Scientist: The target is the probable GTP-binding protein EngB from unclassified Gammaproteobacteria: MNFNRTKFMQSASNITESPDDTGSEVAFVGRSNSGKSSAINVIVNQKNLARISKTPGRTQLINFFEVDKQHRLVDLPGYGYAKTSKKQQKEWGFMISEYLKYRQALKGIILIIDIRRGLMELDHAFLDFYLPLNKPLHVLLTKSDKLKKQARKKSFDSVQSIVGSVASVQLFSSLKQSGTEEAKGKILELLES

The starting design is an 88-residue minibinder: DDLAEQRRHRARARELLERGDDEETARELERSARALLRAFRASSDRSSFLAGLSPSAKGILEFASERFIYAQAGEPPPVESQREKLRQ

This is the structural model for those sequences.
């Protein structure tokens, strides 16, 4: 499987508008500004692919990227985006909840957490929702280059203590391109599960 | 233990709901859900754990699901949907 061939496929405002629910896909989830777009671009080795998700009019959409005929990467809208109304935020929550619950092609998610902030309240609320679905979860602690070794280990251990029994966790840096091969390996494992 | 804690908070939530104290009801439901989720994370067979939940415990997990939807708006979820489940 060659992630470098990944291309934009379509946007969807909900599960009903999504592509045919066949094959397999892995979705990226996280707070707005957690480094999700940068992580996607590094993983697919393309400078601007995930910029589509930040285009005006697409920040609130599910964006599907085709790796090949049978495999997709999915960029979910970030949660905690302060520029939207409370009504829009609840509609987002409902839409994401439906996708995560009922999308059969979904094989697991990559949760993006900024290592400097760790798990914040919305991340805990997301985990409280997602973990009982008993679906695969892999955590990328992004921007790991922004912390020194000791602080990095402390943050990793904190997240691991909370989710390590139900998820895998890794360090990641888009800037240094570190952790990329481990992340690709996990995504490939999920897509072929 | 976490399952006993879950039951205590659920019982407290039922009492608060009957008194019309929606904010405290939601707080107790959150505490109940967090205790249940700790037991879930600690279980050796998570699929069996989920399959074995009572209807009331399943209701607590549904509350956690609703909490995520509303948390982004800075609001507690509505608690009225829990009334029937809390009776059990």
């Amino acid at each position: 499987m060659n992630f470098n061939r990944t291309k934009f496929m379509q946007s969807a405002s909900n599960i009903t508008e999504s592509p045919d629910d066949t094959g397999s896909e892995v979705a990226f989830v996280g707070r707005s500004n957690s480094g999700k777009s940068s992580a996607i671009n590094v993983i697919v080795n393309q400078k601007n692919l995930a910029r589509i998700s930040k285009t005006p009019g697409r920040t609130q959409l599910i964006n599907f990227f085709e790796v090949d005929k049978q495999h997709r990467l999915v960029d979910l809208p970030g949660y905690g985006y302060a520029k939207t109304s409370k009504k829009q935020q609840k509609e987002w929550g409902f839409m994401i909840s439906e996708y995560l619950k009922y999308r059969q092609a979904l094989k697991g998610i990559i949760l993006i957490i900024d290592i400097r902030r760790g798990l914040m309240e919305l991340d805990h609320a997301f985990l409280d929702f997602y973990l009982p679905l008993n679906k695969p979860l892999h955590v990328l602690l992004t921007k790991s280059d922004k912390l020194k070794k000791q602080a990095r280990k402390k943050s990793f251990d904190s997240v691991q203590s909370i989710v390590g029994s139900v998820a895998s966790v890794q360090l990641f840096s888009s800037l240094k391109q570190s952790g990329t091969e481990e992340a690709k390996g996990k995504i490939l494992e999920l897509l072929e599960s | 233990d976490d399952l006993a804690e879950q039951r205590r908070h659920r019982a407290r939530a039922r009492e608060l709901l009957e008194r019309g104290d929606d904010e405290e009801t939601a707080r107790e439901l959150e505490r109940s859900a967090r205790a249940l989720l700790r037991a879930f994370r600690a279980s050796s067979d998570r699929s069996s754990f989920l399959a074995g939940l009572s209807p009331s415990a399943k209701g607590i997990l549904e509350f956690a699901s609703e909490r995520f939807i509303y948390a982004q708006a800075g609001e507690p979820p509505p608690v009225e949907s829990q009334r029937e489940k809390l009776r059990q």

Where do they meet?

Colleague: Binder helix 2 faces the target's acidic Glu121 and Asp128, and helix 3 reaches target loop residues Asn134 and Ser165. Helix 4 covers a hydrophobic target patch around Phe126 and Phe129, with target Lys90 and Lys101 nearby. All structures and outcomes are computed rather than measured, and each ranking compares predicted interfaces.

Scientist: What does Leu50Phe/Ala64Glu/Ile69Glu do to the binder?

Colleague: It ranks far worse, so the starting design remains the running best. The variant cannot be placed reliably. Ala64 originally touches target Asp128 and Ile69 touches target Phe94, so glutamates might bring repulsion and buried charge, but no replacement is isolated.

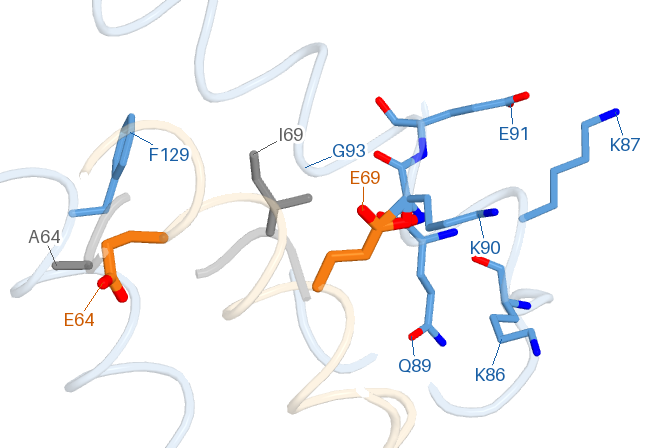
Ile69Glu and Ala64Glu, with old side chains gray, new ones orange, and target residues including Lys90, Gly93 and Phe129 blue. Dashes in these pictures mark polar contacts in a single prediction; the text goes by what most predictions agree on, which may be fewer bonds.

Scientist: How about Arg41Ala/Ser47Asp, in helices 2 and 3?

Colleague: This ranks better and becomes the running best. Ala41 gives up arginine's contacts with target Leu131, Ile162 and Val166 but keeps the backbone hydrogen bond to target Ser165. Asp47, like serine, hydrogen-bonds to target Asn134, which binder Phe40 now also touches. The helices may settle more comfortably, though neither replacement can take sole credit.

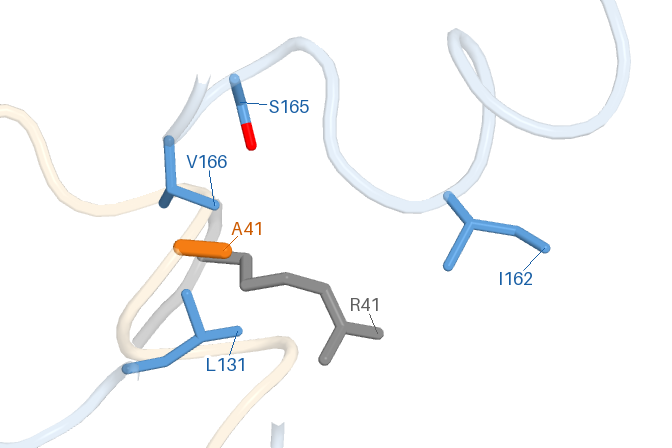
Arg41Ala beside target Leu131, Ile162, Ser165 and Val166.

Scientist: And Ser65Glu, in helix 4?

Colleague: It ranks better and is carried forward. Serine only grazes target Lys101 and Phe129. The longer glutamate rests against both, forms a salt bridge with that lysine and hydrogen-bonds to target Ser97. Added reach and complementary charge probably explain the gain.

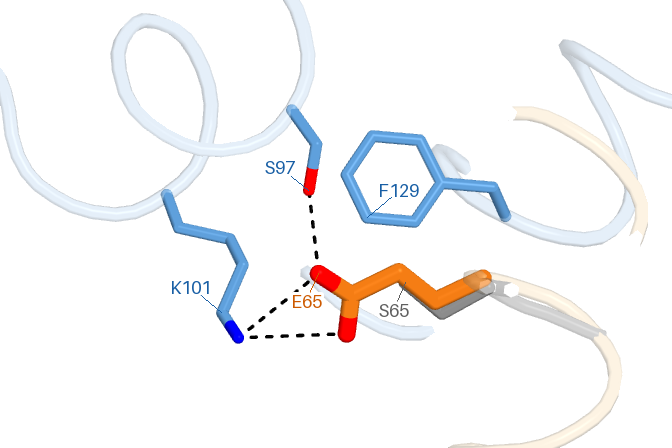
Ser65Glu with target Ser97, Lys101 and Phe129.

Scientist: What happens with Phe40Val/Arg46Ser/Phe68Leu?

Colleague: The variant ranks far worse, and its position on the target is uncertain. In the running best, Phe40 covers target Leu131 and Pro132, Arg46 reaches target Ser165, and Phe68 nestles among target Trp92, Ile96, Ala125, Phe126 and Phe129. Shrinking them together plausibly removes too much contact surface.

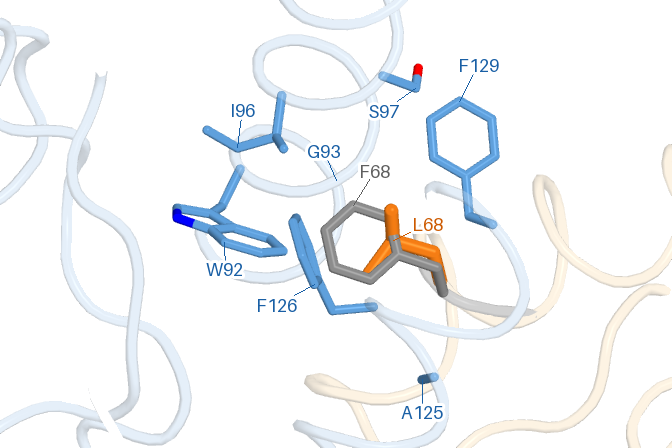
Phe68Leu among target Trp92, Ile96, Phe126 and Phe129.

Scientist: What about Ala57Glu, in helix 4?

Colleague: It ranks about the same and is not kept. Neither side chain makes lasting contact with the target, so the new charge appears to have no partner.

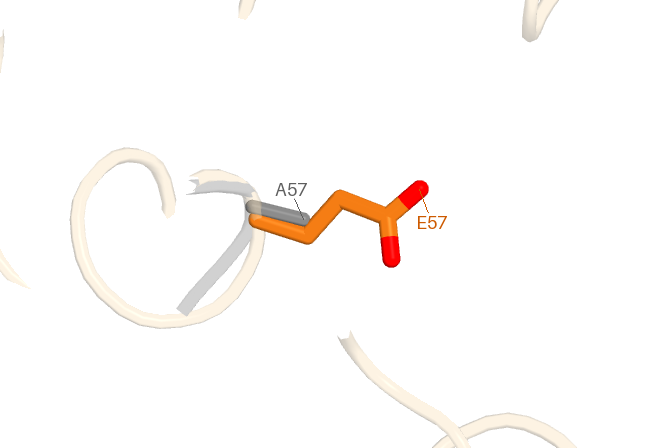
Ala57Glu, with no target residue near enough to draw.

Scientist: How does Arg34Lys/Leu50Phe fare?

Colleague: It ranks far worse than the running best. In helix 2, Lys34 keeps the salt bridge to target Asp128 but loses arginine's contact with target His124. In helix 3, Phe50 still touches target Pro132 but loses target Asn134. This pair alone cannot show which change matters.

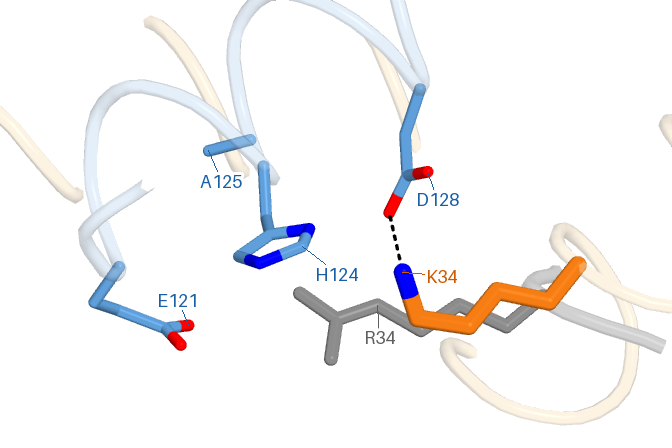
Arg34Lys near target Glu121, His124 and Asp128.

Scientist: And Leu50Phe by itself?

Colleague: That also ranks far worse, so it is enough to cause a large drop, and leucine stays. Position 50 again loses target Asn134, while binder Phe40 loses target Leu131 and Pro132. The rigid, bulky ring may disturb the neighbouring packing.

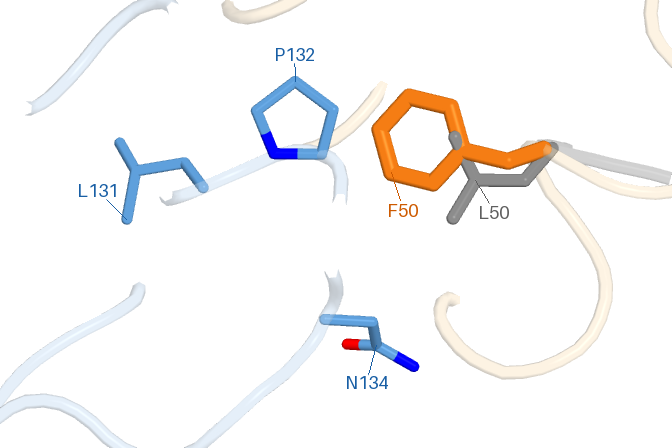
Leu50Phe beside target Leu131, Pro132 and Asn134.

Scientist: What does Phe68Met do, in helix 4?

Colleague: The ranking is essentially unchanged, and phenylalanine stays. Methionine retains target Trp92, Ala125 and Phe129, trading target Ile96 and Phe126 for Ser97. A long, flexible hydrophobic chain apparently can stand in for the ring.

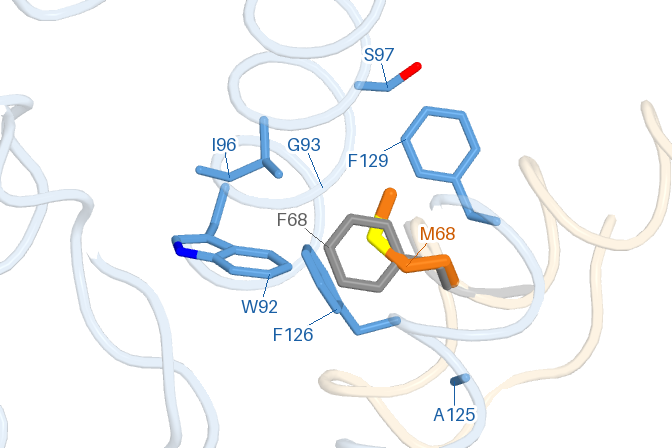
Phe68Met among target Trp92, Ser97, Ala125 and Phe129.

Scientist: And Glu65Tyr/Phe68Ile?

Colleague: This pair ranks worse and is dropped. Tyr65 lies against target Phe129, Pro132 and Leu133, but forfeits the salt bridge to target Lys101 and the hydrogen bond to target Ser97. The shorter Ile68 misses target Ile96 and Phe126. Methionine misses those without penalty, so the lost polar contacts or isoleucine's branched shape seem likelier causes.

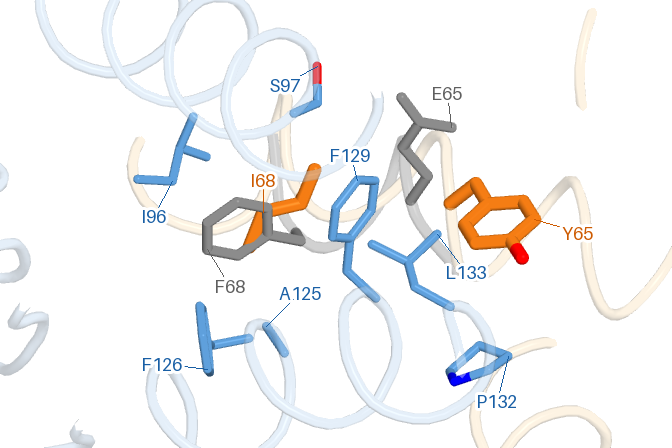
Phe68Ile and Glu65Tyr with target Ile96, Ser97, Phe126, Phe129 and Pro132.

Scientist: What comes of Glu30His/Ala41Leu/Gln72Lys?

Colleague: It ranks worse, leaving the running best unchanged. His30 removes a negative charge near target Glu121, and Leu41 gains fuller contact with target Val166. However, Lys72 in helix 4 retains only target Tyr79, losing glutamine's contacts with target Gln89 and Trp92 and its hydrogen bond to the target Gly80 backbone. Those losses may outweigh any gains, though the effects are not separated.

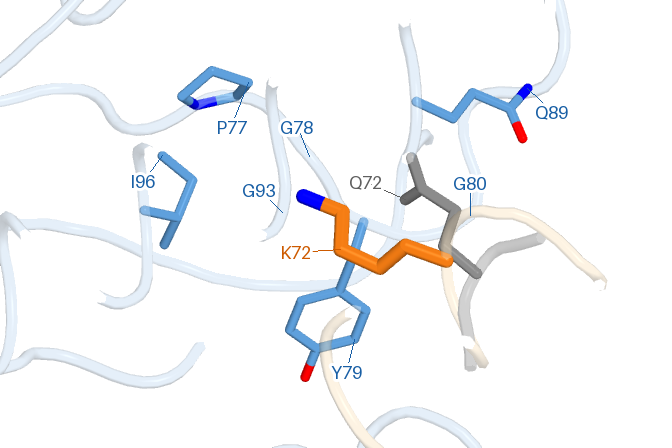
Gln72Lys near target Tyr79, Gly80 and Gln89.

Scientist: How about Leu3Met/Leu16Ala/Leu37Val?

Colleague: The variant ranks better, and all three enter the running best. In helix 2, Val37 keeps leucine's contacts with target Asp128 and Pro132 and adds target Leu131. Binder Ala41 also regains its backbone hydrogen bond to target Ser165, which comes and goes between predictions. A smaller side chain may let the helix sit closer. Positions 3 and 16, in helix 1, have no consistent target contact before or after, but could contribute indirectly.

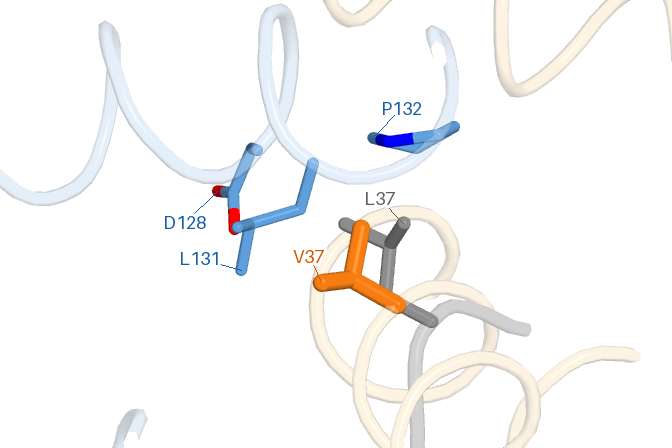
Leu37Val beside target Asp128, Leu131 and Pro132.

Scientist: What about Arg46Ala, in helix 3?

Colleague: It ranks roughly level, so arginine remains. Alanine loses the hydrogen bond to the target Ser165 backbone and the contact with target Val166, merely brushing target Asn134. Those contacts seem dispensable, perhaps because binder Ala41 now bonds to that same backbone.

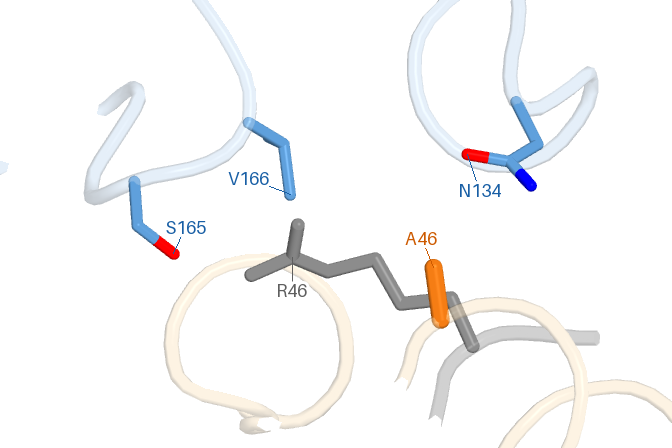
Arg46Ala with target Asn134, Ser165 and Val166.

Scientist: And Arg34Lys/Leu50Arg?

Colleague: The ranking hardly moves, and neither is kept. Lys34 holds the salt bridge to target Asp128 while losing target Glu121 and His124. Arg50 exchanges leucine's packing against target Pro132 and Asn134 for a hydrogen bond to the proline's backbone. Losing that asparagine contact therefore seems insufficient to explain the Phe50 result. Flexible arginine may fit where a ring cannot.

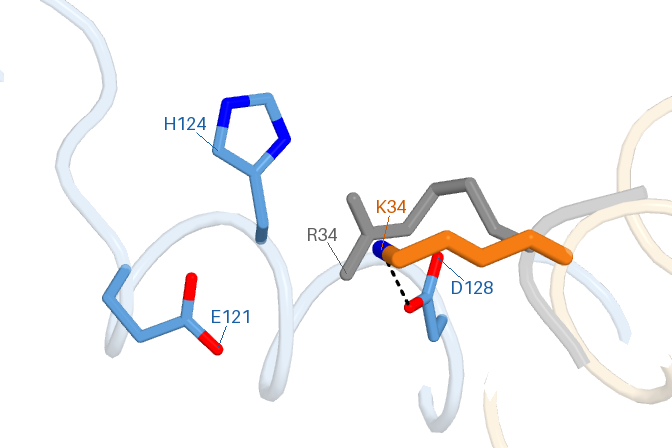
Arg34Lys facing target Glu121, His124 and Asp128.

Scientist: How does Gln72Leu compare?

Colleague: It ranks about even, and glutamine stays. Leucine cannot make the side-chain hydrogen bond to target Gly80, but keeps target Tyr79, Gln89 and Trp92 and adds target Leu122. Extra hydrophobic contact may offset the missing bond.

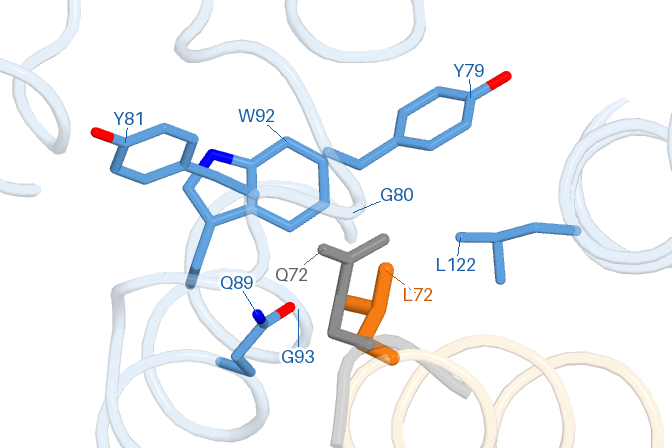
Gln72Leu among target Tyr79, Gly80, Gln89, Trp92 and Leu122.

Scientist: What happens with Phe68Leu/Gln72Phe/Ala73Ser?

Colleague: This ranks far worse and is set aside. Leu68 retains only target Phe126 and Phe129, Phe72 loses the bond to target Gly80, and neither touches target Trp92 any longer. Ser73 stays against target Lys86 and Lys90 but loses the backbone hydrogen bond to the former. Uncovering the tryptophan may be costly, though the blame cannot be divided.

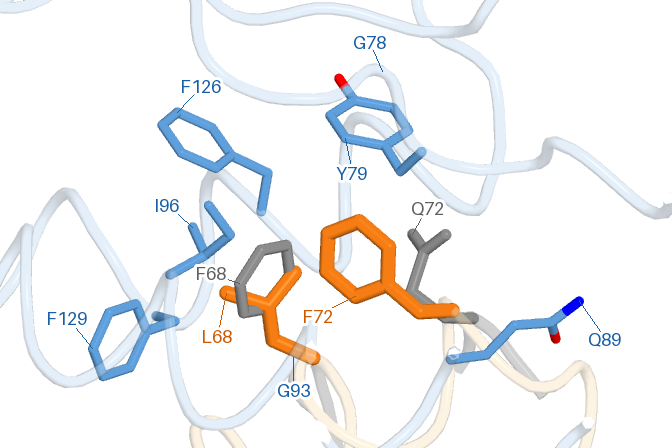
Gln72Phe and Phe68Leu with target Tyr79, Gln89, Phe126 and Phe129.

Scientist: And Glu65Phe/Phe68Val/Gln72His?

Colleague: It ranks far worse and is not carried forward. No dependable arrangement emerges, so the new contacts are unknown. Phe65 cannot form glutamate's salt bridge with target Lys101, Val68 is probably too short for the hydrophobic patch, and His72 may fit less well than glutamine.

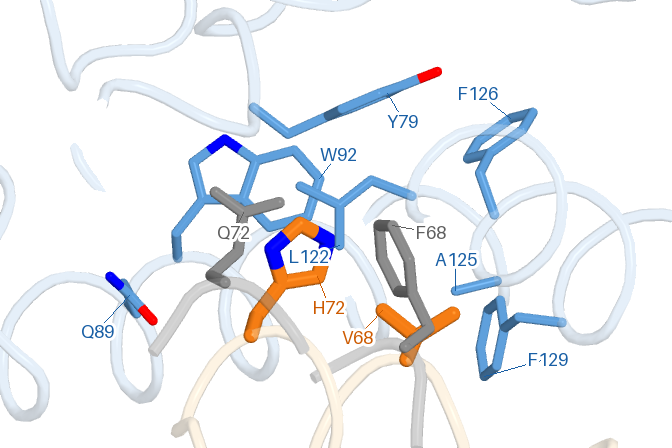
Gln72His and Phe68Val near target Tyr79, Trp92, Phe126 and Phe129.

Scientist: Which design is best overall?

Colleague: The one carrying Leu3Met/Leu16Ala/Leu37Val/Arg41Ala/Ser47Asp/Ser65Glu. It ranks far better than the start, with a confidently predicted interface: DDMAEQRRHRARAREALERGDDEETARELERSARALVRAFAASSDRDSFLAGLSPSAKGILEFAEERFIYAQAGEPPPVESQREKLRQ

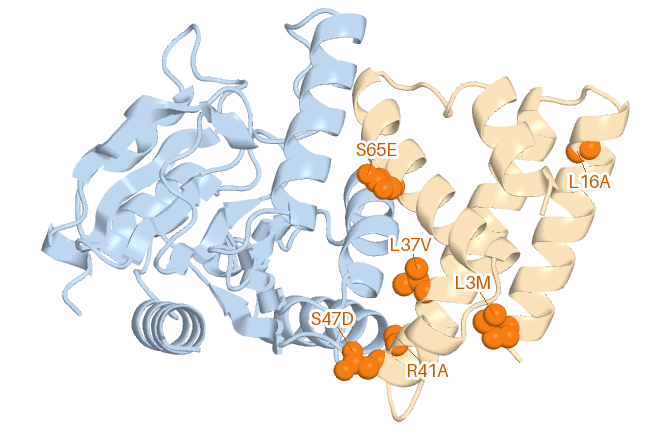
The final complex, with the target pale blue, the binder pale orange and side chains that differ from the start as orange spheres.

Scientist: So what does this target want from a binder?

Colleague: On helix 4, the predictions favor glutamate at 65, reaching target Lys101 and Ser97, the only gain traced to a single replacement. They favor phenylalanine or methionine at 68 and glutamine or leucine at 72, all of which touch target Trp92. Binder Arg34 and Arg67 complement target Glu121 and Asp128, although Arg67 is never varied.

Around target Leu131, Pro132 and Asn134, the favored design combines Phe40 and Leu50 with Val37, Ala41 and Asp47, those three being supported only in combinations. Arg46 appears optional. The predictions argue against phenylalanine at 50, and against combinations that put leucine, isoleucine or valine at 68, aromatics at 65, lysine at 72, or glutamates at 64 and 69.